Target, an HTH cro/C1-type domain-containing protein from Bacillota: MPNAYIELIDSLILQRQALKISQRELASAAGISWTEVALMEQKKHMVQLRALLRIAAALNCKLVAVSVE

Starting binder, a nanobody (VHH): DVQLVESGGGLVQPGGSLRLSCAASGRTFSDYIMGWFRQAPGKEREFVVAITSSGSTYDAVSLEGRFTISRDNAKNTVYLQINSLRPEDTAVYYCASGDYLLEINGKYRLGNAYWGQGTLVTVSS

Modelled complex:
């Protein structure tokens, strides 16, 4: 699992915590399963890009750019 | 490992211009997102401008387009052109290299970033 992905997930966790919303509330706002949010935050597997972008949008975050390396 | 060295800071008059440089080693900067941040006394470090590996640029809207990033691939160097300088632009300017750019509540953050030591820009008459 790439370091950039791990760090990005940690940033999203911090943002969820700063907003004081639960994984369940985030999943509802993002329109995805609660299990997928929980597994993403546990870093058990890399989520699909669509899910990642929905989660980021629900946190009022935009993934603007990613390095090509 | 990765080293970023800023230069070009100094004392300038309001309305003036200045060009900062950032030399990168241990990393081919064209493969990464490069950015400039600044930190004024008593304030948090804030985003100024970034350039992606594909050459797209992003700037802080509050800076009204006065800050322009560019690069020289042959020298593994990025530049920050600062125009129409104001006293509130006084800060330590940091070059950074990172893996992604994330916007949170209108503020940009450079993920997994390496930082230079900073170069001081002072704007006063």
């Amino acid at each position: 699992m790439p370091n950039a992905y791990i760090e990005l997930i940690d940033s999203l966790i911090l943002q969820r915590q700063a907003l004081k919303i639960s994984q369940r509330e985030l999943a509802s706002a993002a329109g995805i399963s609660w299990t997928e949010v929980a597994l993403m935050e546990q870093k058990k597997h890399m989520v699909q890009l669509r899910a990642l972008l929905r989660i980021a949008a629900a946190l009022n975050c935009k993934l603007v750019a990613v390095s090509v390396e | 490992d990765v080293q970023l060295v800023e230069s070009g800071g100094g004392l300038v008059q309001p309305g003036g211009s200045l060009r900062l440089s950032c030399a990168a080693s241990g990393r081919t900067f064209s493969d990464y997102i490069m950015g400039w941040f600044r930190q004024a006394p008593g304030k948090e470090r804030e985003f100024v401008v970034a350039i992606t590996s594909s050459g797209s640029t992003y700037d802080a809207v509050s800076l009204e387009g006065r800050f322009t990033i560019s690069r020289d691939n042959a020298k593994n160097t990025v530049y920050l052109q600062i125009n129409s300088l104001r006293p509130e632009d006084t800060a330590v300017y940091y070059c950074a290299s990172g893996d992604y750019l994330l916007e949170i509540n209108g503020k940009y953050r450079l993920g997994n970033a390496y930082w230079g030591q900073g170069t001081l820009v002072t704007v006063s008459s």

Residues were numbered sequentially along each chain, without an antibody numbering scheme. The site on the target combined a helical face (A4, E7, L8, S11 and Q15) with a strand running from C61 to V66, flanked by loop residues N60 and S67 to E69. The binder's CDR3 paired with that strand through backbone hydrogen bonds and reached the helix with its side chains, while CDR1 and CDR2 met the stretch from target V64 to E69.

All structures and changes in binding were computational predictions, and none was checked by measurement.

## Candidate 1: D99F

The CDR3 swap D99F left computed binding about level. Binder D99 had rested against target A4 and shared a backbone hydrogen bond with target S67. Phenylalanine kept both interactions and also packed against S67, while binder D31 gained a backbone hydrogen bond to that residue. Since a small acid and a large aromatic fared alike, this position probably contributed mainly through its main chain. The starting sequence remained the working design.

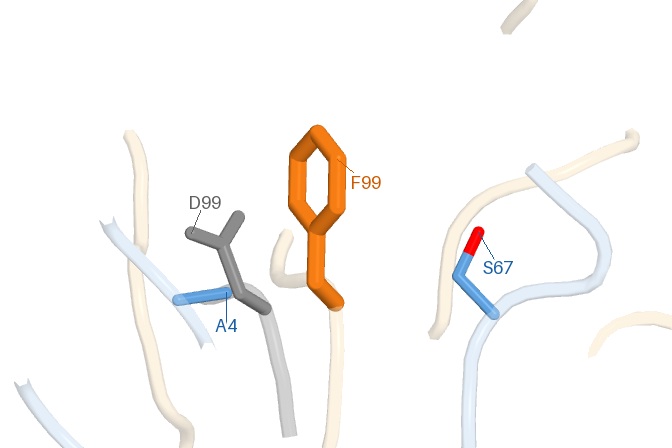
Binder swap D99F, with the old side chain in gray, the new one in orange and target residues A4 and S67 in blue. Each close-up shows one of several predicted models, with close polar atoms joined by dashes; the discussion ignores those that don't recur across predictions.

## Candidate 2: T52L

T52L, in CDR2, was computed to be unfavorable and was dropped. Threonine had only grazed target A65, whereas leucine packed against it. Elsewhere, however, binder Y100 lost its hydrogen bond to target E7. The larger side chain may have nudged the binder out of position, gaining a nonpolar contact at the expense of a polar one.

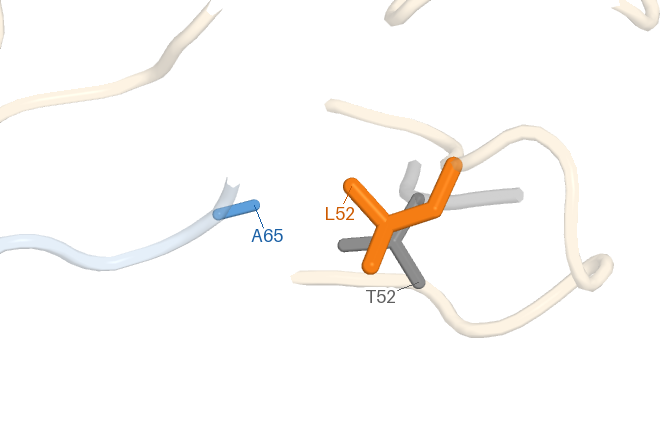
Binder swap T52L beside target A65.

## Candidate 3: S53A

S53A was expected to neither help nor hurt, and was not adopted. At this CDR2 position, serine and alanine both lay against target V68. A valine side chain offers no hydrogen-bonding partner, which may explain why the serine hydroxyl was dispensable.

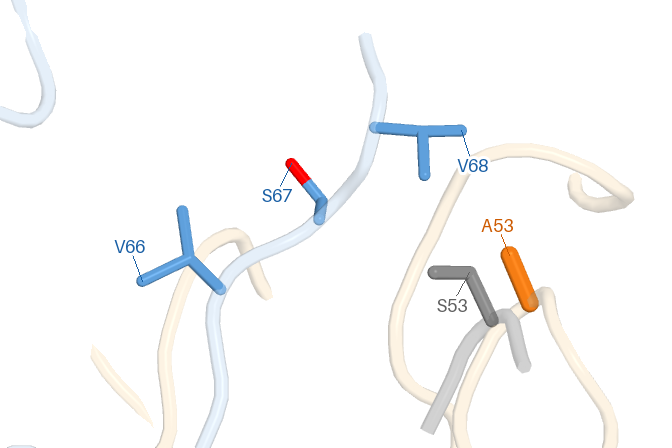
Binder swap S53A with target V66, S67 and V68.

## Candidate 4: I33V

With I33V in CDR1, computed binding went down sharply. Isoleucine had covered target A65 and V66 at the end of the strand, and the valine variant could not be placed reliably on the target. Valine is only one carbon smaller, so the full reach of isoleucine was probably needed to fill this hydrophobic patch. The binder kept I33.

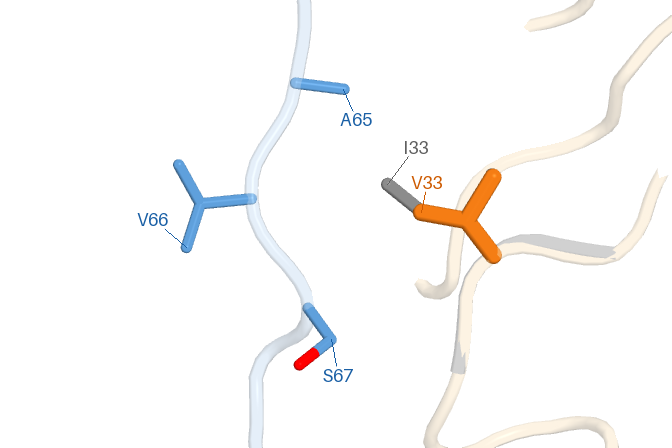
Binder swap I33V, overlaid on the working design's pose, with target A65, V66 and S67.

## Candidate 5: Y58W/E103K

Y58W/E103K was far inferior by the score and was discarded. Binder Y58, in CDR2, had packed against target V64, and binder E103, in CDR3, had paired with the backbone of target K62. No dependable binding geometry emerged for the variant. Tryptophan may have been too bulky, or the new lysine may have been repelled by target K62, but the two effects could not be separated.

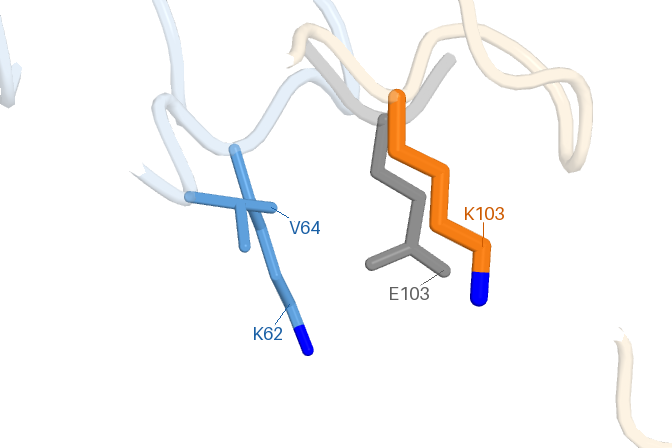
Binder swap E103K, superimposed on the working design's pose, near target K62 and V64.

## Candidate 6: L101I/I104V

The CDR3 pair L101I/I104V was expected to reduce affinity greatly, and neither swap was kept. Binder L101 had formed backbone hydrogen bonds with target V64 and A65 while leaning on V64, and binder I104 had contacted target Q15 and C61. The variant's placement was uncertain. Both swaps preserved hydrophobicity, which suggested a problem of shape or reach at one or both positions.

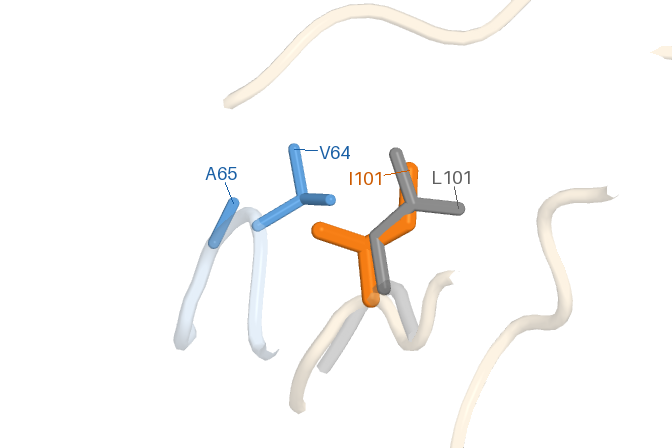
Binder swap L101I, laid over the working design's pose, with target V64 and A65.

## Candidate 7: D99G/L102F

D99G/L102F, also in CDR3, was computed to be strongly unfavorable and was set aside. Binder D99 had touched target A4 and paired with target S67, while binder L102 had bridged target L8 on the helix and L63 on the strand. The modelled complex was too uncertain to show new contacts. Glycine could have loosened the loop and phenylalanine could have crowded the target leucines, though this candidate alone could not distinguish the two.

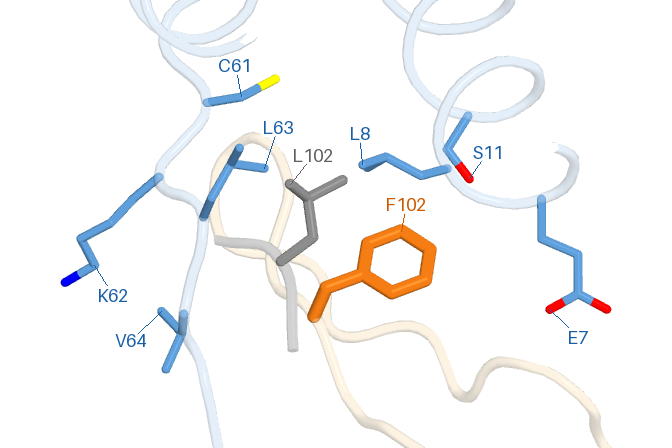
Binder swap L102F among target E7, L8, S11 and C61 to V64.

## Candidate 8: T52Y

T52Y was expected to hurt binding severely. Where threonine had just brushed target A65, tyrosine introduced a large, rigid ring, and the binder no longer took up a well-defined position. Together with the milder loss for leucine, this suggested that the penalty at this CDR2 position grew with side-chain size. Threonine stayed.

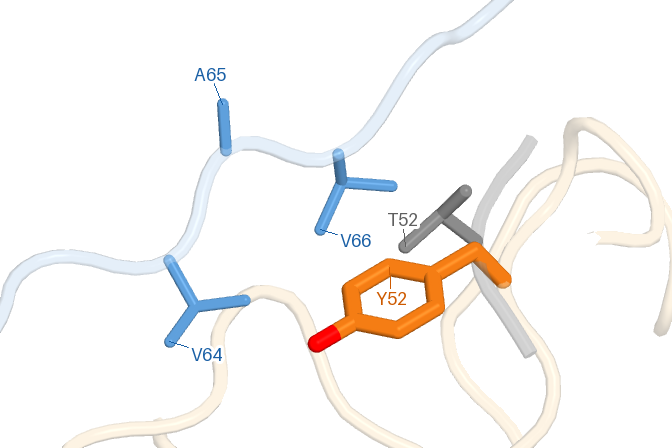
Binder swap T52Y facing target V64, A65 and V66.

## Candidate 9: Y108W

Computed binding went down with the CDR3 swap Y108W, which was not retained. Tyrosine had lain against target V64, but no trustworthy contacts could be assigned to tryptophan. Binder Y58 and L101 also gathered around that valine, so there may have been little room for a larger ring.

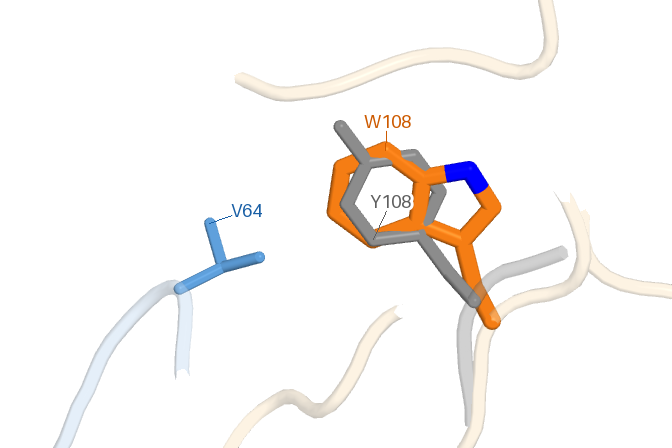
Binder swap Y108W next to target V64.

## Candidate 10: Y32P/G111R

By the score, Y32P/G111R was much inferior to the working design and was rejected. Binder Y32, in CDR1, had packed against target E69, and binder G111, in CDR3, had made only glancing contact with target E7. Arginine might in principle pair with that glutamate, but the variant yielded no convincing complex. Loss of the aromatic ring, backbone strain from proline or bulk in place of glycine could each have been responsible.

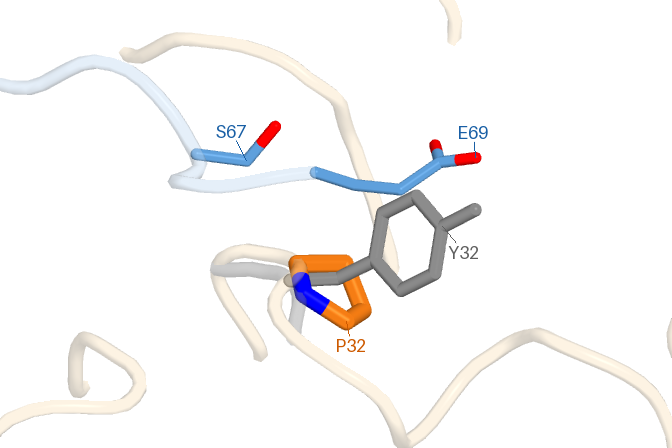
Binder swap Y32P, overlaid on the working design's pose, with target S67 and E69.

## Candidate 11: D31P/N105D

D31P/N105D was computed to be favorable and became the working design. In CDR1, binder D31 had packed only against target E69. Proline kept that contact and added both packing and a backbone hydrogen bond with target V68. In CDR3, binder D105 hydrogen-bonded to target N60, as asparagine had.

Proline may have steadied CDR1 while removing a negative charge from beside target E69. The new contacts arose at binder position 31, but neither swap was tried alone, so the gain belonged to the pair.

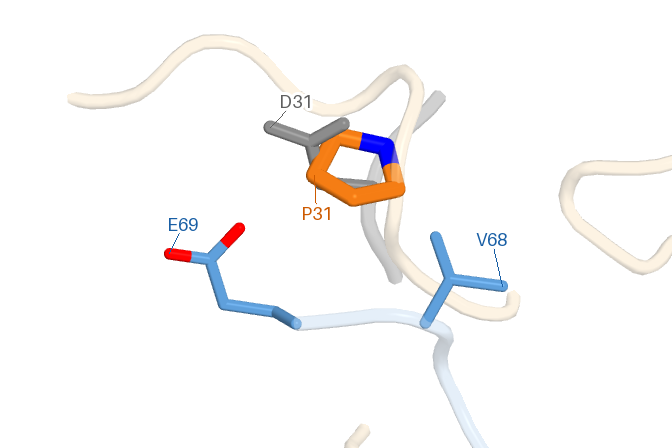
Binder swap D31P alongside target V68 and E69.

## Candidate 12: Y100A/E103K

Adding Y100A/E103K to the new working design sent computed binding steeply down, and both swaps were dropped. Binder Y100 had spanned helix and strand, contacting target A4, L8, L63 and V66 and hydrogen-bonding to target E7. Binder E103 had paired with the backbone of target K62. The variant could not be positioned with confidence. Alanine probably left a hydrophobic hollow unfilled, although E103K, also present in an earlier unfavorable pair, may have contributed.

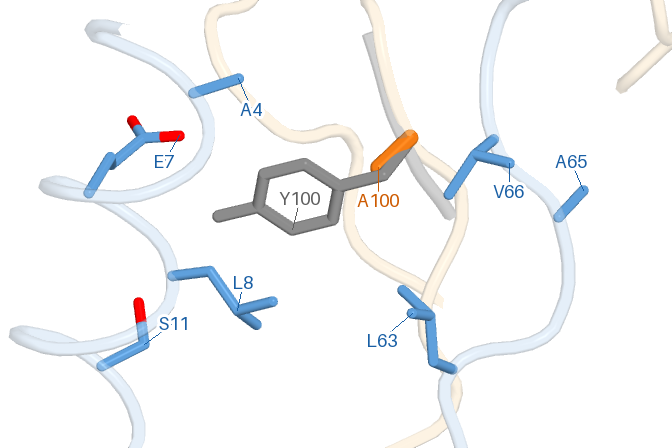
Binder swap Y100A, superimposed on the working design's pose, amid target A4, E7, L8, S11, L63, A65 and V66.

## Candidate 13: R109K

R109K, in CDR3, was expected to enhance affinity and was carried forward. Arginine and lysine both carried a positive charge and hydrogen-bonded to target S11 on the helix, so the contacts did not explain the gain. The smaller amino group of lysine may simply have fitted there more easily.

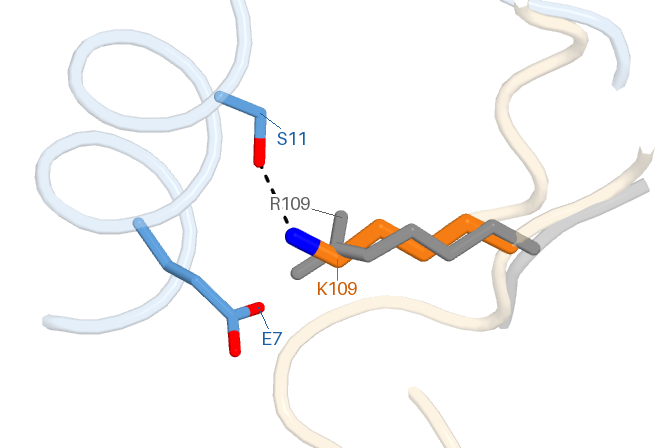
Binder swap R109K near target E7 and S11.

## Candidate 14: L102F

On its own, L102F was computed to be highly unfavorable, and leucine was retained. Binder L102 had nestled against target L8 and L63, whereas the phenylalanine variant had no reliable binding mode. The space between helix and strand apparently could not accept a broad, flat ring. This swap could therefore have accounted for the loss with D99G/L102F, leaving the effect of glycine unknown.

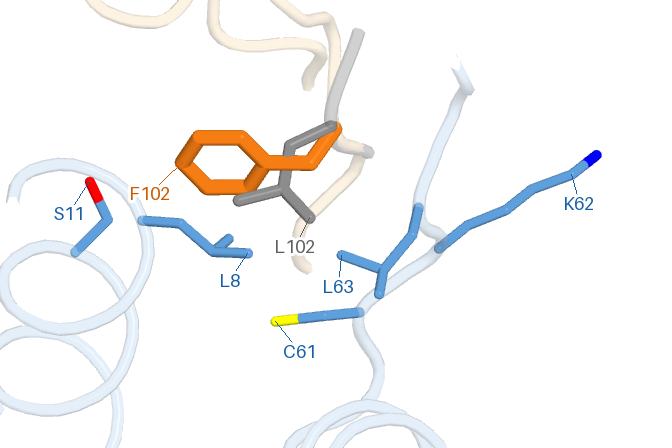
Binder swap L102F with target L8, S11 and C61 to L63.

## Candidate 15: Y100L

Y100L was expected to reduce affinity drastically and was discarded. Besides packing against target A4, L8, L63 and V66, the tyrosine had hydrogen-bonded to target E7 and the backbone of target L8. Leucine offered neither the broad ring nor the hydroxyl, and the variant's position on the target was unresolved. Hydrophobicity alone therefore seemed insufficient at this CDR3 position.

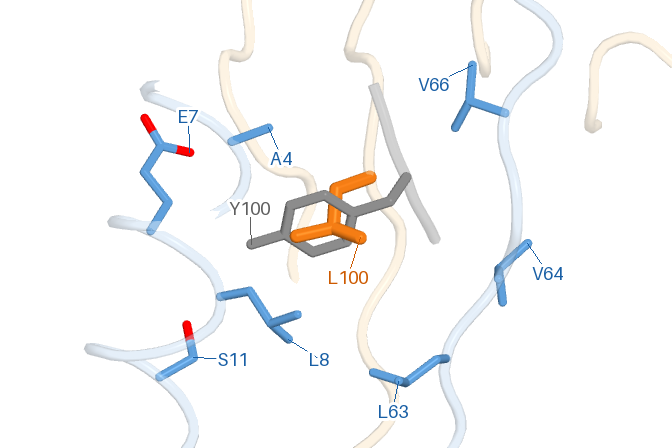
Binder swap Y100L surrounded by target A4, E7, L8, S11, L63, V64 and V66.

## Candidate 16: L101V

L101V was about equivalent by the score, so the working design stood. Valine preserved the backbone hydrogen bonds with target V64 and A65 and extended its packing from V64 to both residues. Binder P31 exchanged its contacts with target V68 for a backbone hydrogen bond to target S67, while binder D99 lost one to S67.

Valine suits an extended strand, which may explain the tolerance. The result cast some suspicion on I104V in the earlier L101I/I104V pair, although isoleucine at binder position 101 was never tested alone.

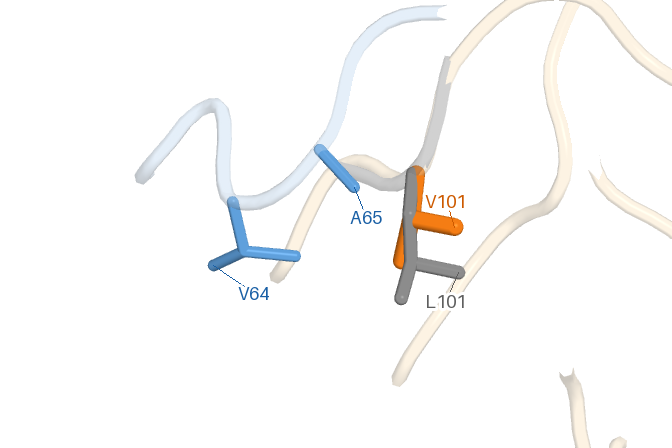
Binder swap L101V against target V64 and A65.

## Candidate 17: Y108P

With Y108P, computed binding went up, and the swap joined the working design. Tyrosine had packed against target V64, whereas proline made no persistent contact with the target. Binder E103 now lay against V64 instead, and binder P31 lost its packing with target V68. Proline may have stiffened the CDR3 loop and cleared space around target V64, a reading consistent with the loss seen for the bulkier tryptophan.

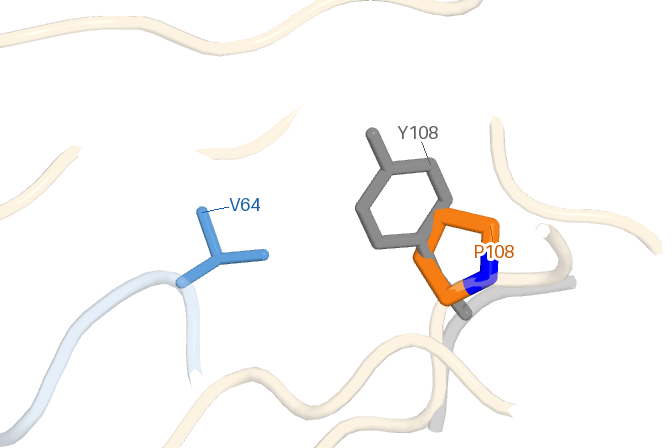
Binder swap Y108P shown with target V64.

## Candidate 18: L102I

L102I was expected to hurt binding and was not kept. Leucine had contacted target L8 and L63, while isoleucine contacted target C61 and L63, giving up the helix for the strand alone. Binder K109 also lost its hydrogen bond to target S11. Taken with the phenylalanine result, this suggested that leucine's particular shape let it engage both sides of the site.

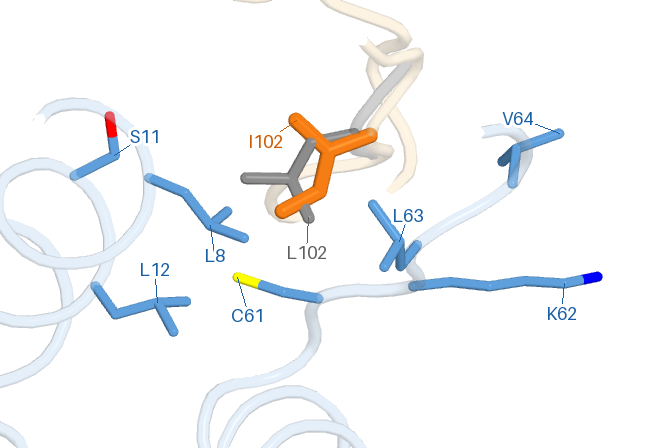
Binder swap L102I among target L8, S11, L12 and C61 to V64.

## The resulting design

The best design overall carried D31P/N105D/Y108P/R109K. It was far superior to the starting binder by the score, and its interface was predicted with confidence.

Final sequence: DVQLVESGGGLVQPGGSLRLSCAASGRTFSPYIMGWFRQAPGKEREFVVAITSSGSTYDAVSLEGRFTISRDNAKNTVYLQINSLRPEDTAVYYCASGDYLLEIDGKPKLGNAYWGQGTLVTVSS

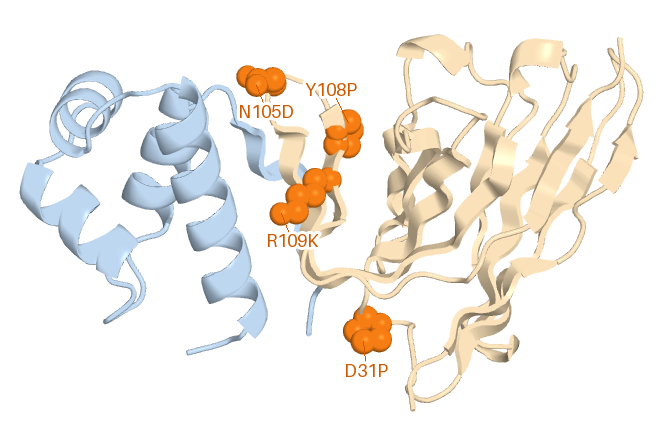
The whole final complex, with the target in pale blue, the binder in pale orange and the side chains that differ from the start as orange spheres.

The predictions favored a binder whose CDR3 ran along the target strand, with the backbones of binder residues 99, 101, 103 and 105 pairing with the stretch from target N60 to S67. Within that register, binder Y100 and L102 appeared to anchor the interface by bridging helix and strand. Position 100 was best served by an aromatic ring with a hydrogen-bonding hydroxyl, and position 102 by leucine over either its isomer or a ring. In CDR1, binder I33 supplied a full-length aliphatic side chain against target A65 and V66.

Around this core, the predictions favored lysine at binder position 109 opposite target S11, proline at 108, and proline at 31 together with aspartate at 105, which in the final model hydrogen-bonded to target Q15 and N60. Binder Y32, Y58, E103 and I104 were changed only in unfavorable pairs, so keeping them was the cautious choice. The binder swaps S53A, D99F and L101V were tolerated without benefit. The predictions disfavored shrinking binder I33 or Y100, reshaping L102, and adding bulk at 52 or 108.